# Editing an antibody against ribosomal protein L29

An arginine, long and positively charged, sits among leucines on one helix of the target, 50S ribosomal protein L29 from Planctomycetota. The site also takes in a second helix and the loop between them. All structures and binding outcomes here were computed, and none was measured.

Target sequence: MSIQNNHELAVTRKKLRLLEERVATLKGQSAADPHVRALTLRSLKSLVNQLREEIARYTAGMGARSTG

Starting antibody Fv: VH: EVQLVQSGRGLVRPGGSLRLSCAASGFLLMAYPMSWVRQGPGMGLEWVSTIFPNPSITYYVDSVKGRFTISRDNSKDTLFLHMTSLRAEDTAVYYCAKNNDIDSGLYSVDSWGQGTLVTVSS VL: DIVMTQSPSTLSASVGDRVTITCRASQSISSYLAWYQQKPGKAPKLLMYKASNLHTGVPSRFSGSGSGTEFTLTISSLQTDDFATYYCQKESSIRLTFGPGTKVEIK

Predicted structure:
Amino acid sequence: MSIQNNHELAVTRKKLRLLEERVATLKGQSAADPHVRALTLRSLKSLVNQLREEIARYTAGMGARSTG
Amino acid sequence: EVQLVQSGRGLVRPGGSLRLSCAASGFLLMAYPMSWVRQGPGMGLEWVSTIFPNPSITYYVDSVKGRFTISRDNSKDTLFLHMTSLRAEDTAVYYCAKNNDIDSGLYSVDSWGQGTLVTVSS
Amino acid sequence: DIVMTQSPSTLSASVGDRVTITCRASQSISSYLAWYQQKPGKAPKLLMYKASNLHTGVPSRFSGSGSGTEFTLTISSLQTDDFATYYCQKESSIRLTFGPGTKVEIK
Repeated sequence: MSIQNNHELAVTRKKLRLLEERVATLKGQSAADPHVRALTLRSLKSLVNQLREEIARYTAGMGARSTG
Repeated sequence: EVQLVQSGRGLVRPGGSLRLSCAASGFLLMAYPMSWVRQGPGMGLEWVSTIFPNPSITYYVDSVKGRFTISRDNSKDTLFLHMTSLRAEDTAVYYCAKNNDIDSGLYSVDSWGQGTLVTVSS
Repeated sequence: DIVMTQSPSTLSASVGDRVTITCRASQSISSYLAWYQQKPGKAPKLLMYKASNLHTGVPSRFSGSGSGTEFTLTISSLQTDDFATYYCQKESSIRLTFGPGTKVEIK
């Protein structure tokens, strides 16, 4: 999925912030099952990396529009 | 406010197929593991399946492996259960379930959908 | 695999009674146990987590205790709203393992 405009950028940035907050929360908690926490953190970090990459592509001008 | 609104209904014959859906609001679906739990007529609760934030990480109770597929569309905040090769013993109310977020690794359910009755009958 | 059991399977009580429901695990689950209430025709609701922690909005007449293999849910003074089936659940496993339930009926 790629970001097509500034509205989608804003939505994606909000999702990224919420995912990063979730990662921080999980790291700061005790773990009822360390294996389950590790799986969940890996899953979340994969999504964080995906969203960061999408944002970087758009902001580096790959999706940029002429500003006239 | 967390809400899980289920759609999909089913009266199907044995061997048939059905897809259940569950629309989430009030939380970011992609940030949580999500589960399906079912309850047969007059029966207790039985876990069916779980999907992790990375949707390639999925788990199933043995009795549904190869027949049911859990999935989700993170852009639409919707969870799915695709059921095939349905049997009479799959007749149940199916609940969409969100894991609580209080302690890492806790797998209790803090929000439930309203349930969808699936009836598999000749 | 860990088997969860509950006793009694059915319990009849009057409004105002103290009610105690027991859940047992076949192996130690530390304190990682949840309790749910389910009324006929409705989805379950989370009551307790980590054996003794009350979920938000649950009345204080509900309490939980135990660790290891034996756990109890107590309703200090039964109300008409408490007529329901109660399930325990091992909460530290991807496989959400539920007990068979305890039905509380008003006498």

Binder residues are marked HC (heavy chain) or LC (light chain) and numbered sequentially along each chain; unmarked residues belong to the target. Each mutant was made from the running best and compared with it.

## HC p.Pro33His

The model predicted greatly improved binding for HC p.Pro33His, which became the running best. The proline, in CDR-H1, had only grazed Thr40. Histidine packed against that threonine and hydrogen-bonded to it. A compact polar ring apparently suited both the methyl and the hydroxyl of Thr40, outweighing the contacts that HC Ser104 and HC Leu106 lost with Ala32.

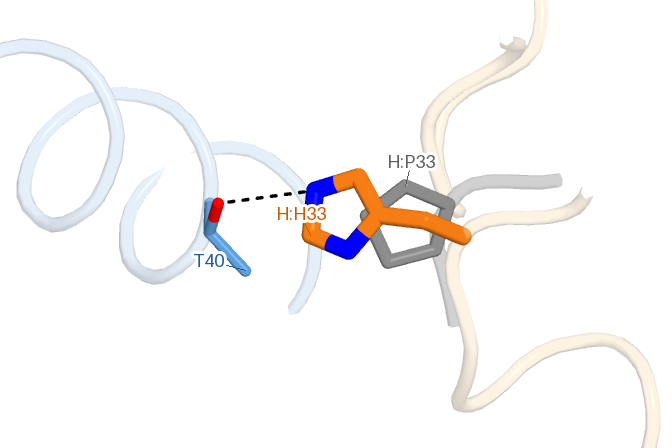
HC p.Pro33His beside Thr40, with the old side chain gray, the new one orange and the target blue. Here and below, any dashes link polar atoms that lie close in one sampled model; the text follows the consensus of the predictions, so the two can differ.

## HC p.Asp101Glu + HC p.Ser104Gly + LC p.Ser93Gly

Swapping in these three edits was predicted to give a stronger binder, and all were carried forward. In CDR-H3, HC Asp101 had hardly reached Arg22; glutamate, one carbon longer, formed a salt bridge with it and packed against Leu26. HC Gly104 kept the backbone hydrogen bond to Gln29 and added backbone-to-backbone bonds with Ser30, Ala32 and Asp33, perhaps because glycine let the loops lie closer. LC Gly93 gained a backbone bond to Asp33, and HC Leu106 regained Ala32. No single edit could claim the gain.

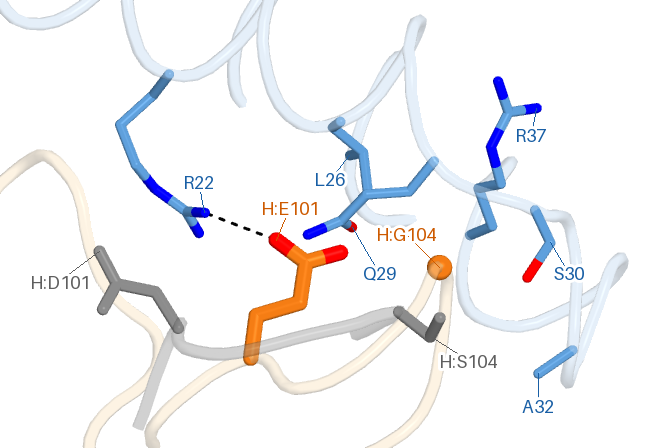
HC p.Asp101Glu + HC p.Ser104Gly with Arg22, Leu26, Gln29, Ser30, Ala32 and Arg37.

## HC p.Tyr59Phe

The HC p.Tyr59Phe mutant was expected to bind about as strongly as the running best, which stayed in place. Either ring merely brushed Leu39, so the hydroxyl at this CDR-H2 position seemed dispensable.

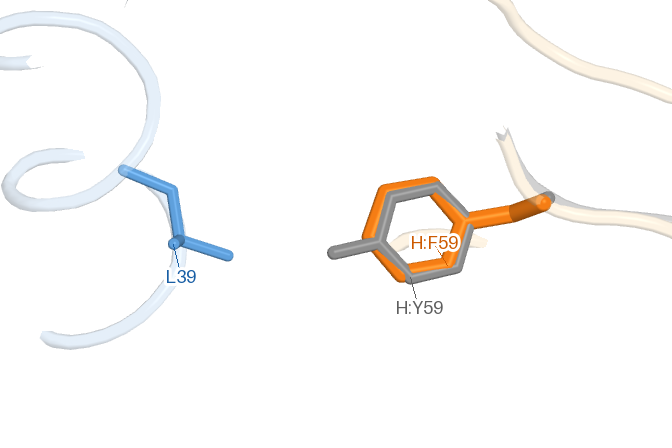
HC p.Tyr59Phe near Leu39.

## HC p.Ile102Tyr + LC p.Ser92Val + LC p.Ile94Pro

Predictions for this trio showed impaired binding, and it was dropped. HC Tyr102 skimmed Gln29 just as isoleucine had. In CDR-L3, LC Val92 packed against Asp33, while LC Pro94 gave up light contact with Val36 and Leu39. The likelier cost was indirect: HC Glu101 traded its salt bridge and Leu26 packing for a backbone bond to Gln29, and HC Gly104 lost its bond with Ser30.

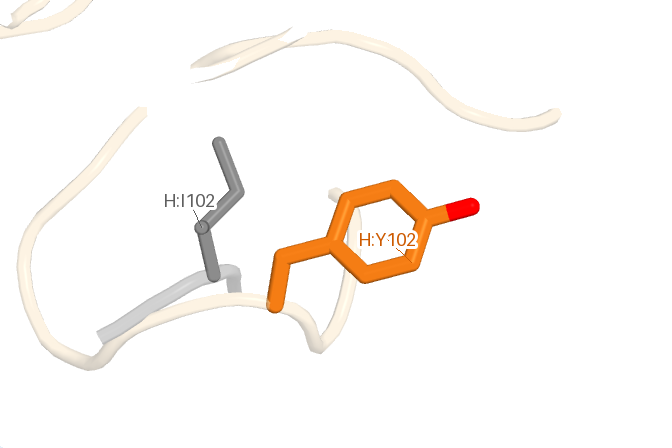
HC p.Ile102Tyr, with no target residue close enough to be drawn.

## HC p.Pro53Ile + HC p.Asp103Ser + HC p.Tyr107Phe

These edits left a weaker predicted binder and were set aside. HC Ile53 extended the proline's Leu44 contact to Ser43 and Leu47, and HC Ser103 stayed as peripheral as the aspartate. HC Phe107 still packed on Val36 but had no hydroxyl to bond with Thr40. HC Met30, HC Phe52 and HC Asn54 each lost a contact too, so the added hydrophobic packing may have come at its neighbors' expense.

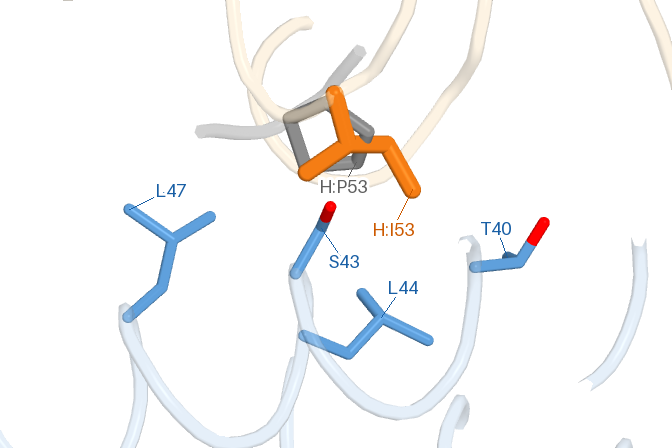
HC p.Pro53Ile with Thr40, Ser43, Leu44 and Leu47.

## HC p.Leu28Phe + HC p.His33Lys + HC p.Phe52Asp + HC p.Pro53Leu

This mutant was modelled as binding less strongly than the running best and was not kept. HC Leu28 had rested on Lys15, Leu18 and Leu19; phenylalanine lay farther along the helix, on Val11, Lys14 and Lys15. HC Lys33 bonded to Thr40 without packing on it, and HC Asp52 replaced the ring's packing on Leu39, Thr40 and Ser43 with a hydrogen bond to Ser43. HC Leu53 added Leu47, but HC Met30 and HC Tyr32 lost contacts. Reduced nonpolar packing was a plausible cause.

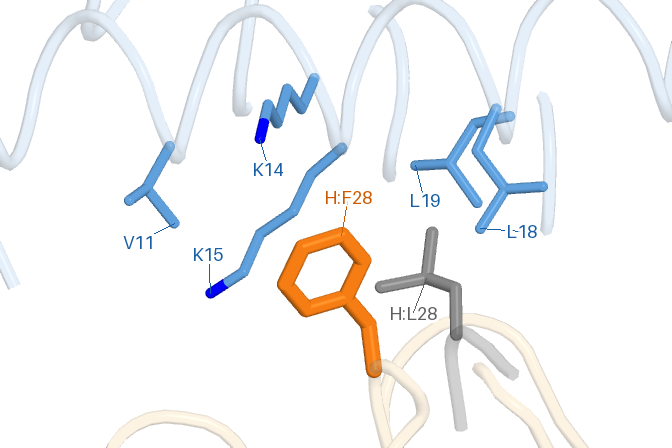
HC p.Leu28Phe with Val11, Lys14, Lys15, Leu18 and Leu19.

## HC p.Glu101Gln

The model reported impaired binding for HC p.Glu101Gln, so glutamate stayed. Glutamine, similar in size but neutral, hydrogen-bonded to Arg22 and packed against it, yet the salt bridge and Leu26 contact disappeared. HC Gly104 also lost Asp33, and HC Leu106 lost Ala32. Taken with the earlier aspartate, this suggested that the position needed both charge and reach.

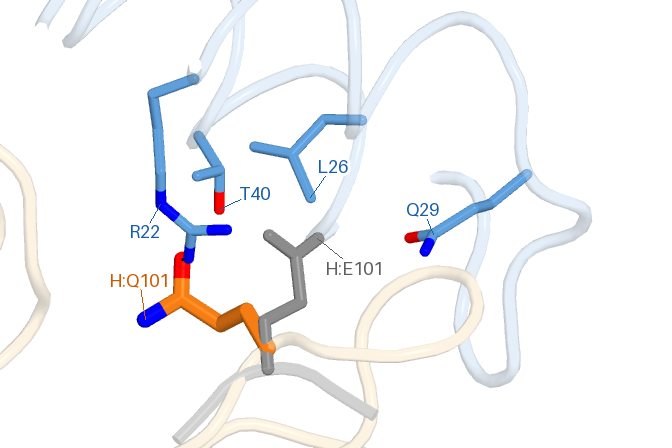
HC p.Glu101Gln with Arg22, Leu26, Gln29 and Thr40.

## HC p.Ile57Val + HC p.Asp103Glu + LC p.Tyr32Asn + LC p.Ile94Met

Swapping these in gave a roughly equal predicted binder, and the running best stood. HC Glu103 gained a hydrogen bond to Ser30 and packing on Ala32, and LC Met94 settled more firmly on Val36 and Leu39. Meanwhile LC Asn32 lost the tyrosine's packing on Ala32, and HC Val57 lost a faint touch on Ser43. These changes may have cancelled, or each mattered little.

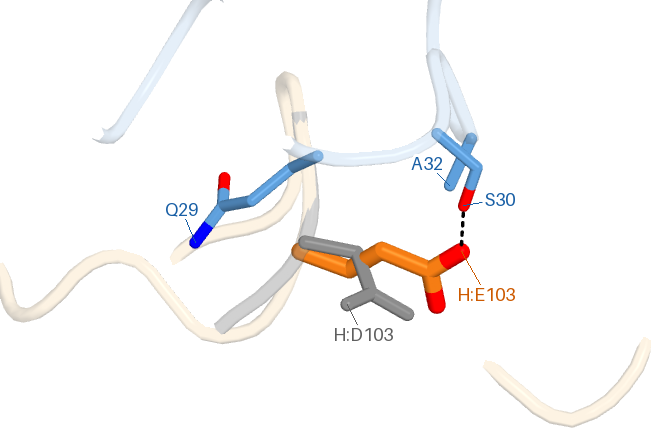
HC p.Asp103Glu with Gln29, Ser30 and Ala32.

## HC p.Phe52Ser

The HC p.Phe52Ser mutant was computed to bind less strongly than the running best and was discarded. The ring had covered Leu39, Thr40 and Ser43, whereas serine scarcely reached Ser43. HC Asn54 gained contacts with Ser43 and Leu47, but HC His33 lost its bond to Thr40, and CDR-H3 lost contacts with Leu26 and Ser30. The phenylalanine probably both covered the helix and steadied its neighbors.

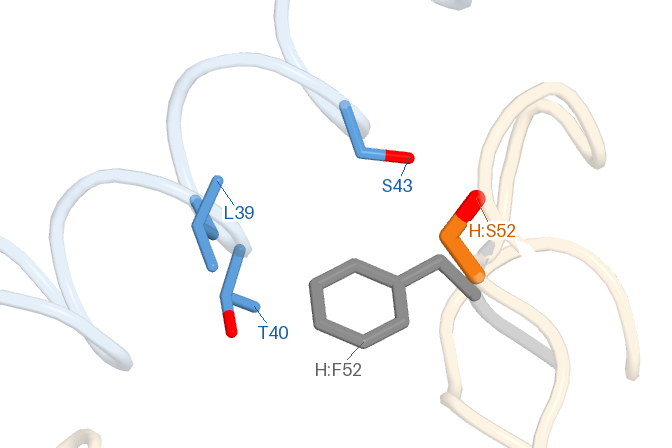
HC p.Phe52Ser with Leu39, Thr40 and Ser43.

## HC p.Leu28Lys

Predicted binding was severely impaired by HC p.Leu28Lys, and leucine was retained. Of the three residues that leucine had touched, lysine kept only Leu18. A positive charge was probably unwelcome beside Lys15 and the nonpolar Leu19. HC Ala31 picked up Leu18, but HC Met30 lost Leu47 and HC Gly104 lost Ser30.

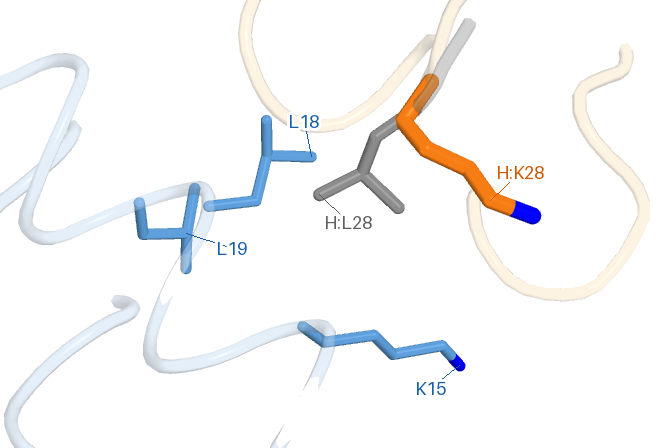
HC p.Leu28Lys with Lys15, Leu18 and Leu19.

## HC p.Leu28Phe + HC p.His33Lys + HC p.Phe52Val + HC p.Pro53Tyr

This combination made a much weaker predicted binder and was abandoned. The binder shifted on the target, and HC Phe28 again lay toward Val11 and Lys14. HC Lys33 made no lasting contact, HC Val52 only grazed Thr40, and the bulky HC Tyr53 occupied Thr40 and Leu44. HC Met30 lost Leu19, and CDR-H3 lost Leu26 and Ser30 while gaining packing on Arg22. Rebuilding the Thr40 contacts may have unseated the binder.

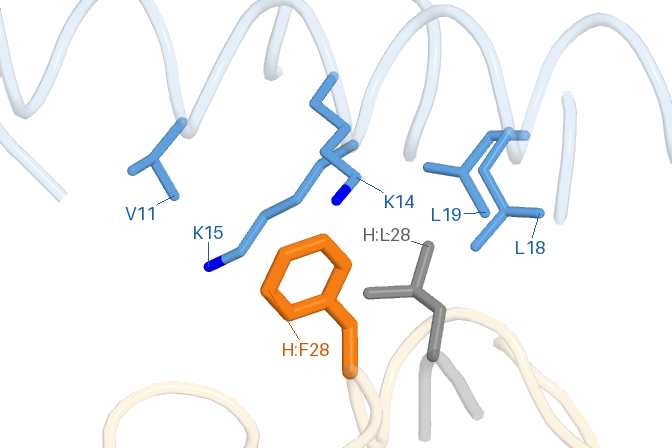
HC p.Leu28Phe with Val11, Lys14, Lys15, Leu18 and Leu19.

## HC p.Gly104Glu

The HC p.Gly104Glu mutant was expected to bind less strongly than the running best, so glycine remained. Its backbone bonds to Gln29, Ser30, Ala32 and Asp33 all vanished, leaving glutamate in glancing contact with Ser30, Ala31 and Ala32. The side chain likely prevented the close approach that those bonds required.

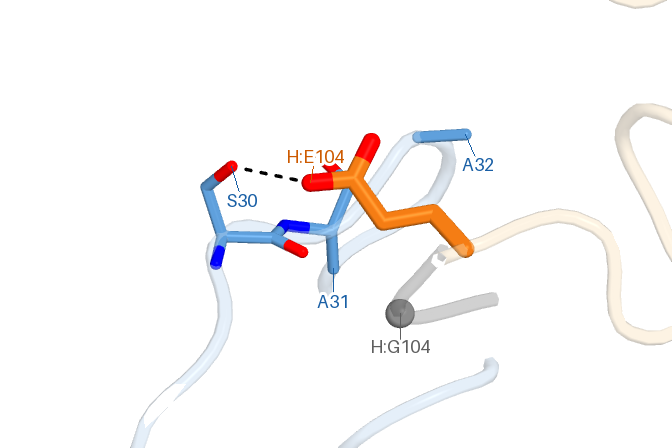
HC p.Gly104Glu with Ser30, Ala31 and Ala32, the old binder overlaid on the new pose.

## HC p.Met30Ile + HC p.His33Tyr + HC p.Asn54Leu + HC p.Tyr107Ser

The model predicted sharply impaired binding for this set, which was rejected. HC Ile30 kept Leu19 and Leu47 but lost Lys15, and HC Leu54 replaced a hydrogen bond to Ser46 with packing. HC Tyr33 left Thr40 for Val36, while HC Ser107 reached neither. Thr40 thus lost both hydrogen-bond partners, a plausible part of the cost. HC Gly104 also lost Asp33, and a new backbone bond from HC Asn74 to Lys15 did not compensate.

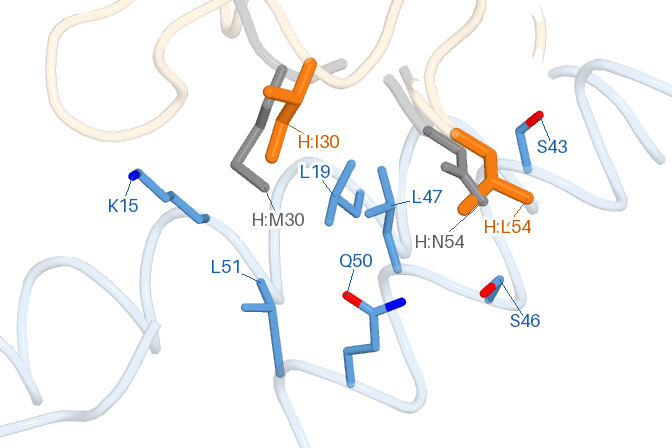
HC p.Met30Ile + HC p.Asn54Leu with Lys15, Leu19, Ser43, Ser46, Leu47, Gln50 and Leu51.

## HC p.Leu29Phe + HC p.Ala31Gly + HC p.Ser56Asp + HC p.Ile57Asn

Swapping in these edits produced a stronger predicted binder, the new running best. HC Gly31 kept the alanine's backbone bond to Arg22 but lost its packing there. HC Phe29, HC Asp56 and HC Asn57 made no steady target contact, the last giving up a slight touch on Ser43. The contacts did not explain the gain.

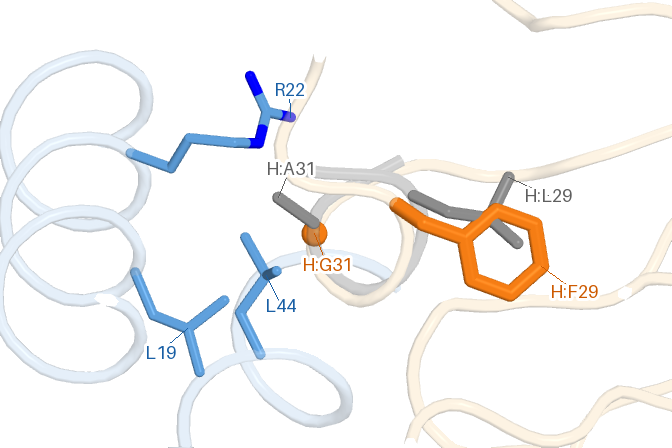
HC p.Leu29Phe + HC p.Ala31Gly with Leu19, Arg22 and Leu44.

## HC p.Met30Phe + HC p.Tyr59Trp + HC p.Gly104Trp

This mutant was modelled as binding far less strongly than the running best and went no further. HC Trp104 packed on Arg22, Leu26 and Leu44 but forfeited all of glycine's backbone bonds to the target loop. HC Phe30 lost the methionine's contact with Leu51, HC Trp59 lost touch with Leu39, and HC Leu28 came away from Lys15 and Leu19. The larger rings seemingly disrupted more than they added.

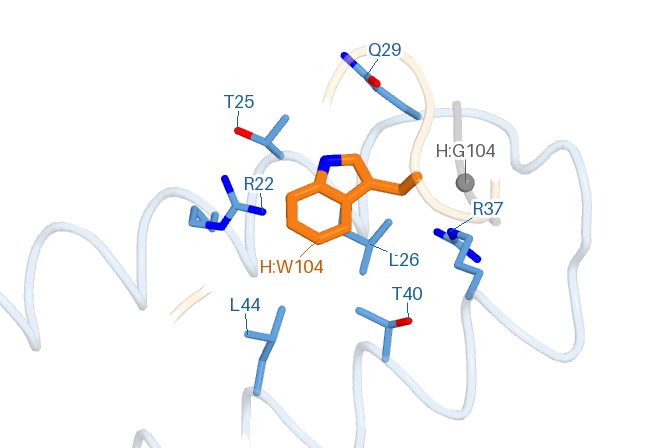
HC p.Gly104Trp with Arg22, Thr25, Leu26, Gln29, Arg37, Thr40 and Leu44.

## HC p.Leu28Thr + HC p.Ile102Phe + HC p.Leu106Ile + LC p.Gly93Asp

Computed binding was impaired by these edits, and none was kept. HC Thr28, smaller and more polar than leucine, held only Leu18. HC Ile106 lost Ala32, while HC Phe102 and LC Asp93 just brushed Gln29 and Asp33, respectively. HC Asn54 gained Leu47, but HC Gly104 lost its bonds to Gln29 and Asp33. Losses at both the first helix and the loop probably contributed.

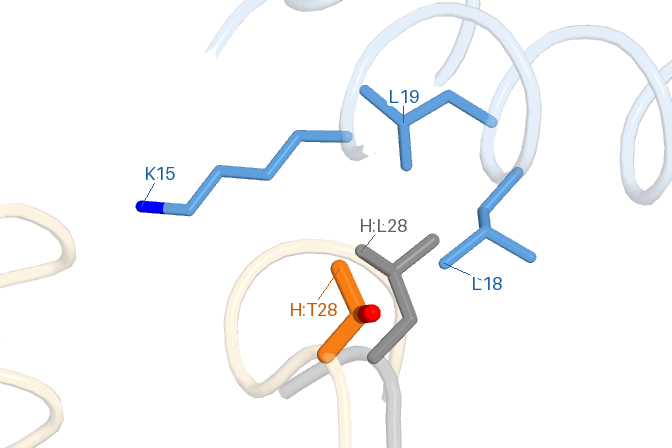
HC p.Leu28Thr with Lys15, Leu18 and Leu19.

## HC p.His33Tyr

Swapping in HC p.His33Tyr alone gave a weaker predicted binder, so histidine stayed. Tyrosine still packed on Thr40 and hydrogen-bonded to it, but HC Phe52 lost its Thr40 contact and HC Gly104 its bond with Ser30. The larger ring may have crowded its surroundings, making fit as important as the hydrogen bond.

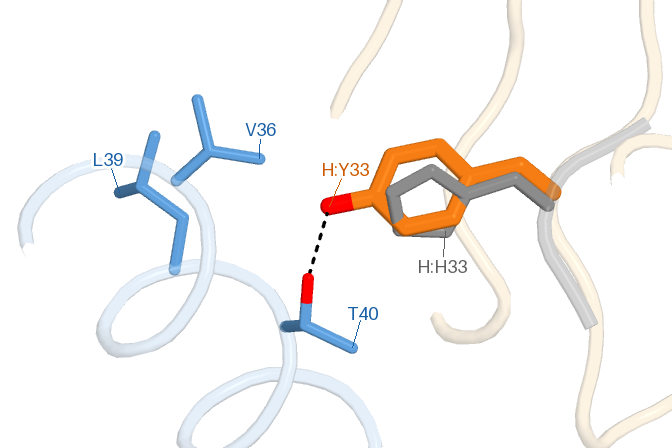
HC p.His33Tyr with Val36, Leu39 and Thr40.

## What the target wants from a binder

The best design overall carried HC p.Leu29Phe + HC p.Ala31Gly + HC p.Pro33His + HC p.Ser56Asp + HC p.Ile57Asn + HC p.Asp101Glu + HC p.Ser104Gly + LC p.Ser93Gly. It was predicted to bind far better than the start, with a confidently modelled interface.

Final sequence: VH: EVQLVQSGRGLVRPGGSLRLSCAASGFLFMGYHMSWVRQGPGMGLEWVSTIFPNPDNTYYVDSVKGRFTISRDNSKDTLFLHMTSLRAEDTAVYYCAKNNEIDGGLYSVDSWGQGTLVTVSS VL: DIVMTQSPSTLSASVGDRVTITCRASQSISSYLAWYQQKPGKAPKLLMYKASNLHTGVPSRFSGSGSGTEFTLTISSLQTDDFATYYCQKESGIRLTFGPGTKVEIK

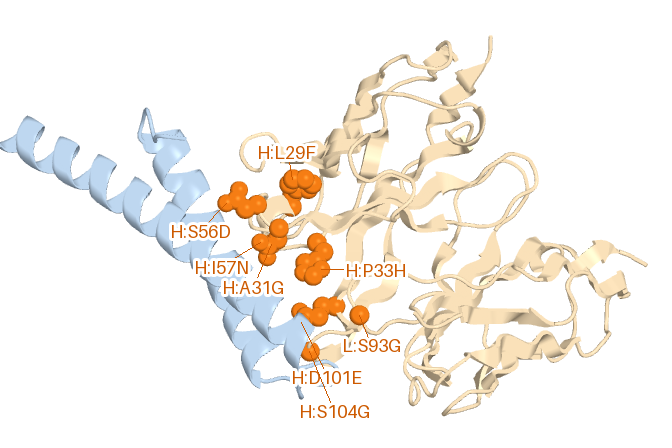
The whole final complex, with the target pale blue, the binder pale orange and side chains that differ from the start as orange spheres.

The predictions favored an interface carried mainly by the heavy chain. On the first helix, they favored aliphatic HC Leu28 against Lys15, Leu18 and Leu19, and the long, acidic HC Glu101 opposite Arg22. On the second, they favored compact, polar HC His33 at Thr40 and aromatic HC Phe52 across Leu39, Thr40 and Ser43. Against the loop from Gln29 to Asp33, they favored HC Gly104, bonding through its backbone.

Flexible HC Met30 spanning the helices, HC Pro53 on Leu44, and the hydrogen bonds of HC Asn54 and HC Tyr107 also looked worth keeping, though these residues were only changed in groups.

The predictions argued against lysine at HC 28, tyrosine at HC 33, a small polar residue at HC 52, loss of charge at HC 101 and large side chains at HC 104. Extra bulk generally went unrewarded when established contacts were lost alongside it.